User: How can a binder cover an exposed hydrophobic patch while accommodating the charged residues around it? The target is a response regulator transcription factor from Nitrosarchaeum sp.

Target sequence: MKILVIDDNKSINDMVCSYLNSEGHDVIGVNNGRSGLQMIKQKKFDLIILDLAMPDFSGNDIIDDLSQHELMKDNKIIVLTASEISVSEEDAIIKKGVKLLLRKPINPDELIMHVSSLNTKYAD

Starting minibinder, 65 residues: MTPAEKRAEVKRLRKQYFMTGMQMGTRAEKGILTERERRAFERRLDRLAKAINKLVRELERDAAQ

Advisor: Its side chains must suit both the shape and the charge of that surface. All structures and outcomes here are computed predictions, not measurements. Each variant is compared with the parent sequence, the best design so far.

User: Would p.Phe18Trp, p.Met22Phe and p.Gln23Val together mature affinity?

Advisor: On the binder's first helix, Phe18 nestles among target Met15, Val16, Tyr19, Ile106, Pro108 and Leu111. Binder Met22 meets target Ile12, Lys104 and Pro105, and binder Gln23 grazes that proline. These changes sharply erode predicted affinity. No reliable binding arrangement emerges; crowding is plausible, but no single change can be blamed.

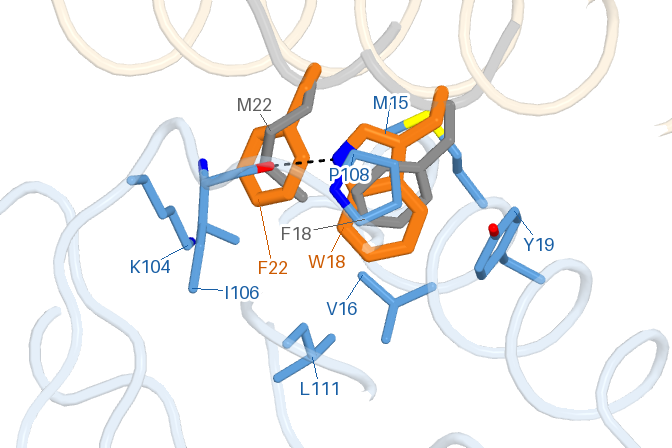
Binder p.Phe18Trp and p.Met22Phe, old side chains gray and new orange, with target residues including Tyr19 and Lys104 in blue. Dashes in these pictures mark polar contacts in a single prediction; the text follows the consensus of the predictions, so the two can differ.

User: In what direction would p.Lys11Met, p.Phe18Trp and p.Glu29Ala move binding?

Advisor: Binder Lys11 brushes target Glu23, while binder Phe18 fills the patch. Binder Glu29 forms a salt bridge with target Lys104, near Asp7 and Asp51. Predicted binding moves far downward, again without a dependable placement. The shared tryptophan is suspect, though never isolated.

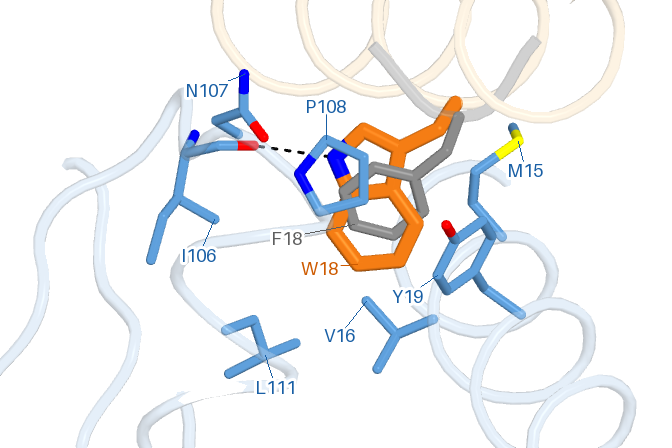
Binder p.Phe18Trp beside target Met15, Tyr19 and Pro108.

User: What does p.Arg36Lys do to affinity?

Advisor: Arg36, on the binder's second helix, has no lasting target contact. Predicted affinity holds about steady. Lysine also stays clear, probably explaining the indifference, and the parent sequence stands.

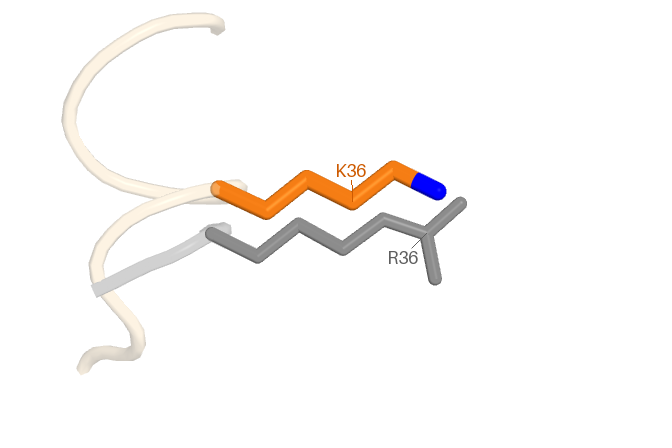
Binder p.Arg36Lys, with no target residue close enough to draw.

User: Does p.Glu29Leu help or harm?

Advisor: Binder Glu29 pairs with target Lys104. The change harms predicted binding. Leucine rests against target Asn9 and Ile12, apparently too little compensation for the lost salt bridge.

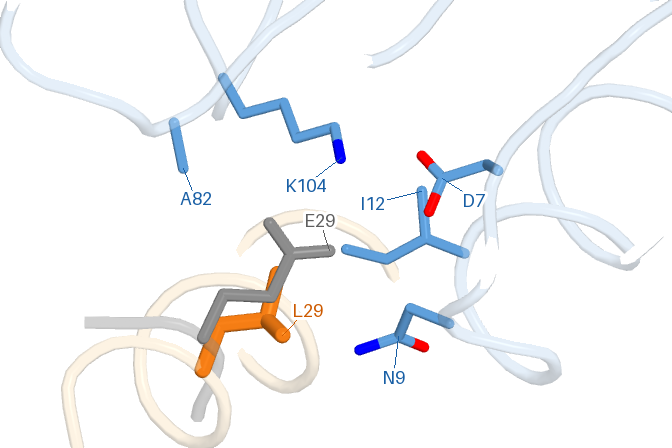
Binder p.Glu29Leu near target Asn9, Ile12 and Lys104.

User: Give a verdict on p.Ala4Lys, p.Lys11Arg and p.Met19Arg: tighter, looser or the same?

Advisor: Binder Ala4 has no stable contact, Lys11 grazes target Glu23, and binder Met19 lies against target Pro105, Ile106 and Pro108. Predicted binding is tighter, and all three changes carry forward. Binder Lys4 and Arg11 make no lasting contact, Arg19 keeps only target Pro108, and binder Met22 gains target Met15. These contacts don't clearly explain the gain.

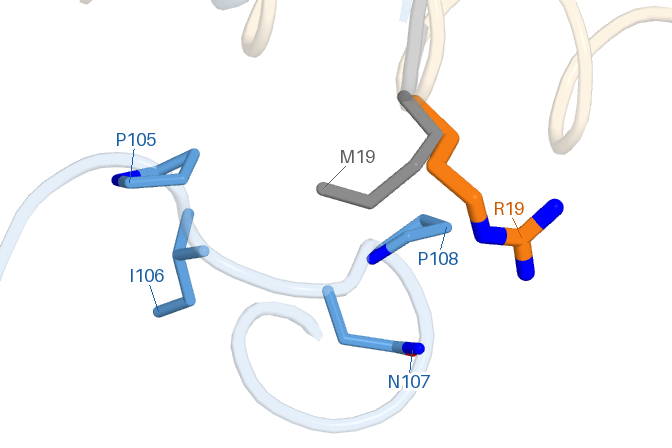
Binder p.Met19Arg beside target Pro105, Ile106, Asn107 and Pro108.

User: Is p.Arg19Trp favourable or unfavourable?

Advisor: Binder Arg19 leans on target Pro108. The change is predicted to be favourable and joins the parent sequence. Tryptophan spans target Pro105, Ile106, Asn107 and Pro108, its broad ring probably suiting the prolines. Binder Tyr17 replaces Met22 against target Met15, and binder Glu29 loses its packing against target Asn9.

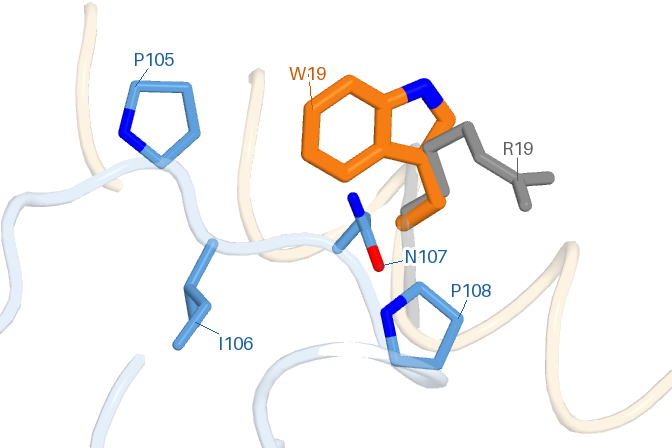
Binder p.Arg19Trp with target Pro105 through Pro108.

User: Would p.Met22Phe alone mature affinity?

Advisor: Binder Met22 touches target Ile12, Lys104 and Pro105. The change greatly erodes predicted affinity. Phenylalanine adds target Leu80 and Ile106, but binder Phe18 loses that isoleucine, and binder Gly25 loses its backbone hydrogen bond to target Asn9. The rigid ring may displace neighbours that flexible methionine accommodates.

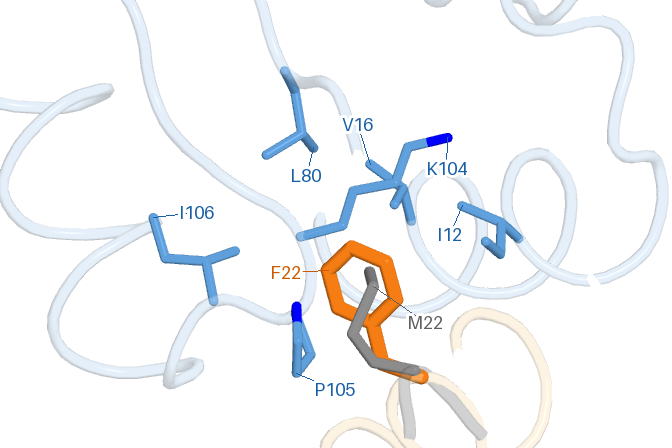
Binder p.Met22Phe among target Ile12, Leu80, Lys104 and Ile106.

User: Which way would p.Glu29Arg move binding?

Advisor: Binder Glu29 bridges to target Lys104, close to acidic Asp7, Asp8 and Asp51. Predicted binding moves steeply downward. Arginine forms salt bridges with target Asp8 and Asp51 and a hydrogen bond to Ala53's backbone. Losing the lysine pairing and binder Gly25's bond to target Asn9 seems to outweigh that charge match.

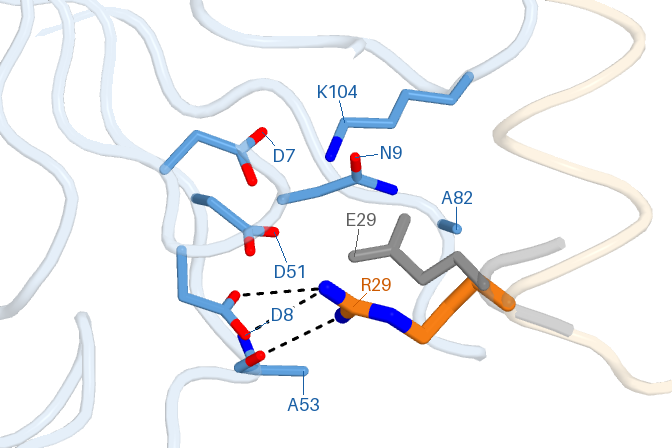
Binder p.Glu29Arg near target Asp8, Asp51, Ala53 and Lys104.

User: What does p.Phe18His do to affinity?

Advisor: Binder Phe18 occupies the patch around target Val16 and Leu111. The change lowers predicted affinity greatly. No convincing complex forms, suggesting that histidine is too small or too polar for this surface.

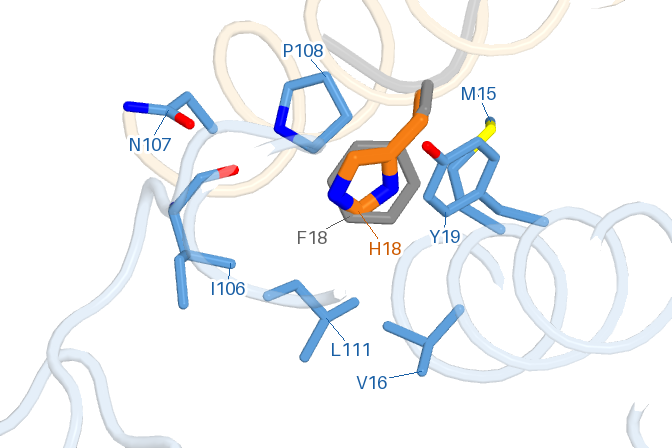
Binder p.Phe18His laid onto the earlier design's pose, near target Val16, Tyr19 and Leu111.

User: Tell me plainly whether p.Arg14Leu helps or harms.

Advisor: Binder Arg14 rests on target Ser22. The change harms modelled binding. Leucine only skims target Tyr19 and Ser22, although binder Lys30 gains target Ala82. This polar edge may prefer a long, hydrophilic side chain.

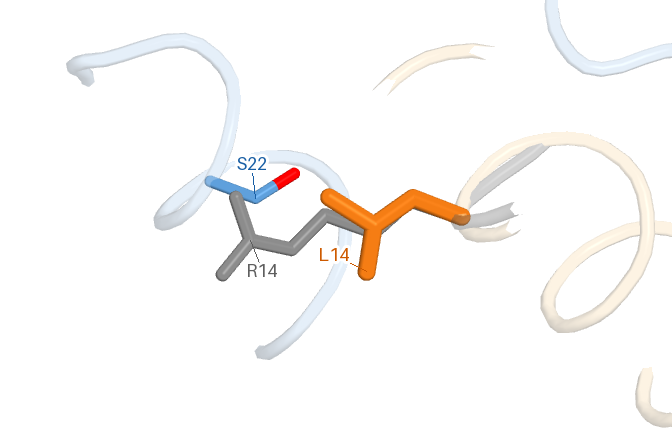
Binder p.Arg14Leu beside target Ser22.

User: Is binding tighter, looser or the same with p.Phe18Tyr?

Advisor: Binder Phe18's hydrophobic partners include target Ile106. Predicted binding is about the same, so phenylalanine stays. Tyrosine keeps most partners, adds target Asn107 and hydrogen-bonds to Ile106's backbone, while binder Leu45 reaches target Met15. The new bond may merely repay the cost of burying a hydroxyl.

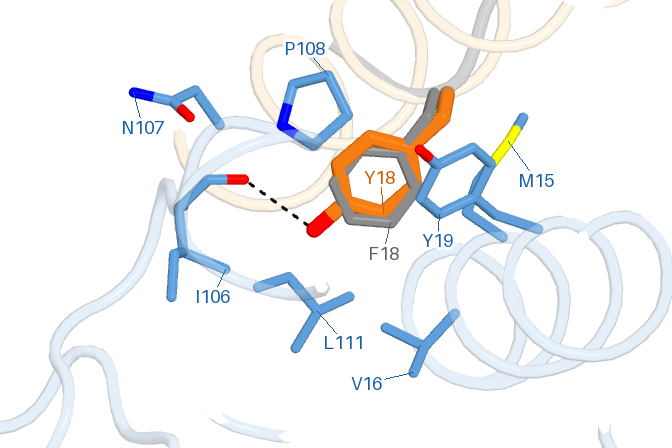
Binder p.Phe18Tyr among target Tyr19, Ile106 and Asn107.

User: State whether p.Phe18Ile is favourable or unfavourable.

Advisor: Binder Phe18 reaches across the patch, from target Met15 to Leu111. The prediction is strongly unfavourable. Isoleucine retains only target Tyr19 and Pro108; binder Met22 loses target Lys104, while binder Lys30 gains target Ala82. Hydrophobicity without the ring's reach appears insufficient.

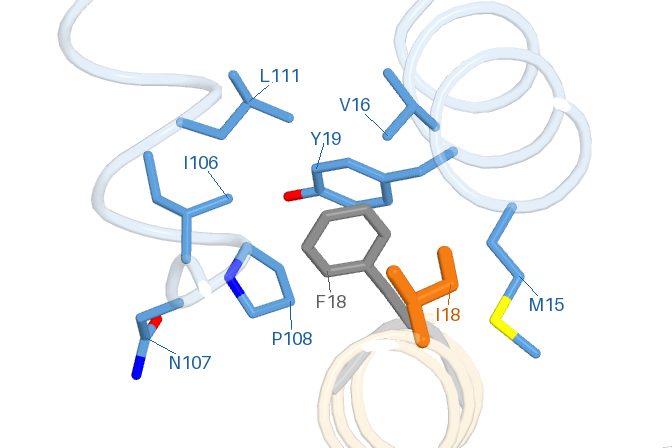
Binder p.Phe18Ile with target Met15, Tyr19, Pro108 and Leu111.

User: Would p.Gly25Tyr count as affinity-maturing?

Advisor: Binder Gly25 hydrogen-bonds through its backbone to target Asn9. The change matures predicted affinity and is kept. Tyrosine lies against target Ser11, Ile12 and Met15, probably covering surface that glycine leaves bare. Binder Met22 trades target Lys104 for Val16.

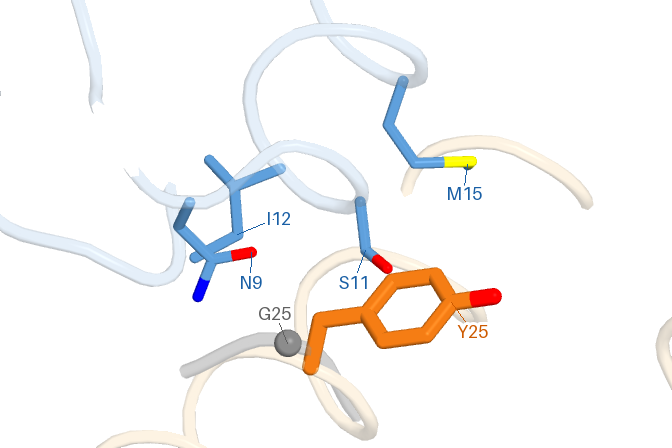
Binder p.Gly25Tyr near target Asn9, Ser11, Ile12 and Met15.

User: Where would p.Lys15Arg, p.Tyr17Trp and p.Glu29Arg move binding?

Advisor: Binder Lys15 touches target Tyr19 and Pro108 and pairs with Asp109. Binder Tyr17 meets target Met15, and binder Glu29 engages target Asn9 and Lys104. Predicted binding moves downward. Binder Arg15 loses target Tyr19, binder Trp17 adds target Ser18, and binder Arg29 switches to target Asp8 and Ala53. Losing the lysine salt bridge may contribute again, though the effects aren't separated.

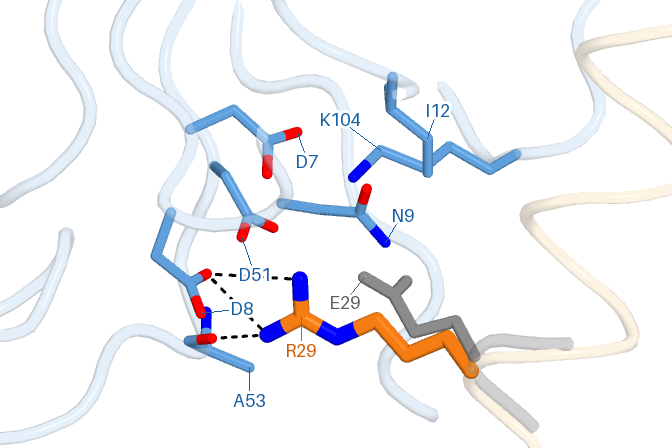
Binder p.Glu29Arg among target Asp8, Asn9, Ala53 and Lys104.

User: What does p.Arg14Trp do to affinity?

Advisor: Binder Arg14 still contacts target Ser22. The change lowers predicted affinity sharply. Tryptophan touches target Ser18 and Ser22, and binder Met22 gains target Met15. Contacts alone don't explain the drop; a bulky ring may suit these serines poorly.

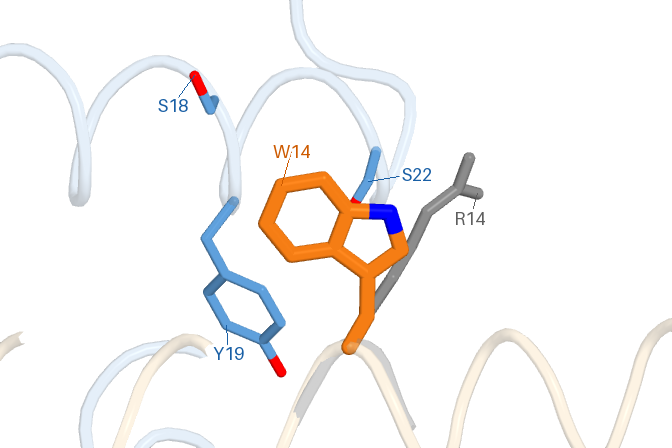
Binder p.Arg14Trp beside target Ser18, Tyr19 and Ser22.

User: Do p.Phe18Asn, p.Trp19Arg and p.Gly21Ile help or harm?

Advisor: Binder Phe18 fills the patch, Trp19 covers target Pro105 through Pro108, and binder Gly21 grazes target Met15. Together the changes severely harm predicted binding. The binder sits differently: its Asn18 hydrogen-bonds to target Asp109, its Arg19 lacks stable contact, and its Ile21 meets target Pro105 and Asn107. Removing both rings probably unseats it.

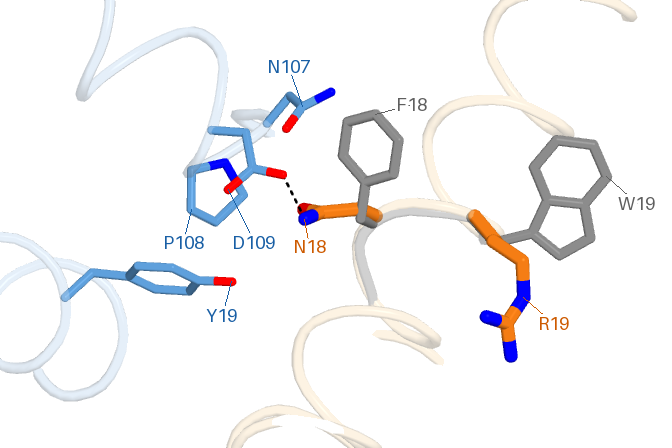
Binder p.Phe18Asn and p.Trp19Arg, with the old binder laid onto the new pose, near target Tyr19, Asn107, Pro108 and Asp109.

User: Which design is best overall, and what does this target want?

Advisor: The best carries p.Ala4Lys, p.Lys11Arg, p.Met19Trp and p.Gly25Tyr. It is predicted to bind far better than the start, with a confidently modelled interface.

Final sequence: MTPKEKRAEVRRLRKQYFWTGMQMYTRAEKGILTERERRAFERRLDRLAKAINKLVRELERDAAQ

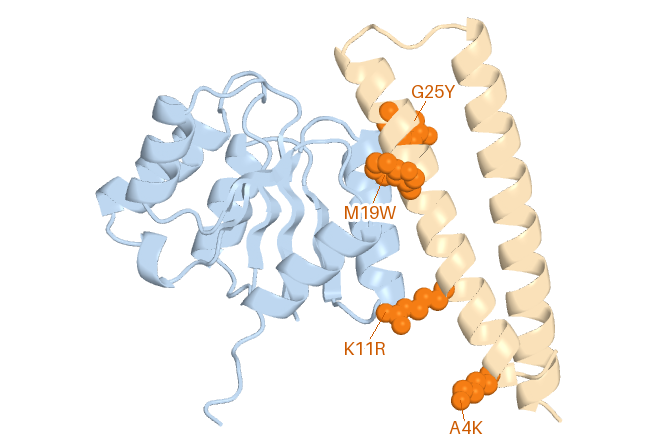
The final complex, target pale blue and binder pale orange, with side chains that differ from the start as orange spheres.

The predictions favour an aromatic face on the binder's first helix: phenylalanine or tyrosine at 18 in the hydrophobic patch, tryptophan at 19 over the prolines, and tyrosine at 25 against target Ile12 and Met15, with flexible methionine at 22 between them. Around this face, binder Arg11, Lys15 and Glu29 pair with target Glu23, Asp109 and Lys104, respectively, though only Glu29 is probed alone.

They disfavour smaller side chains at binder position 18, and possibly tryptophan, as well as phenylalanine at 22 and hydrophobic replacements for Arg14. They also favour keeping glutamate at 29 despite the target's nearby acids. Extra contacts alone are no assurance of better predicted binding.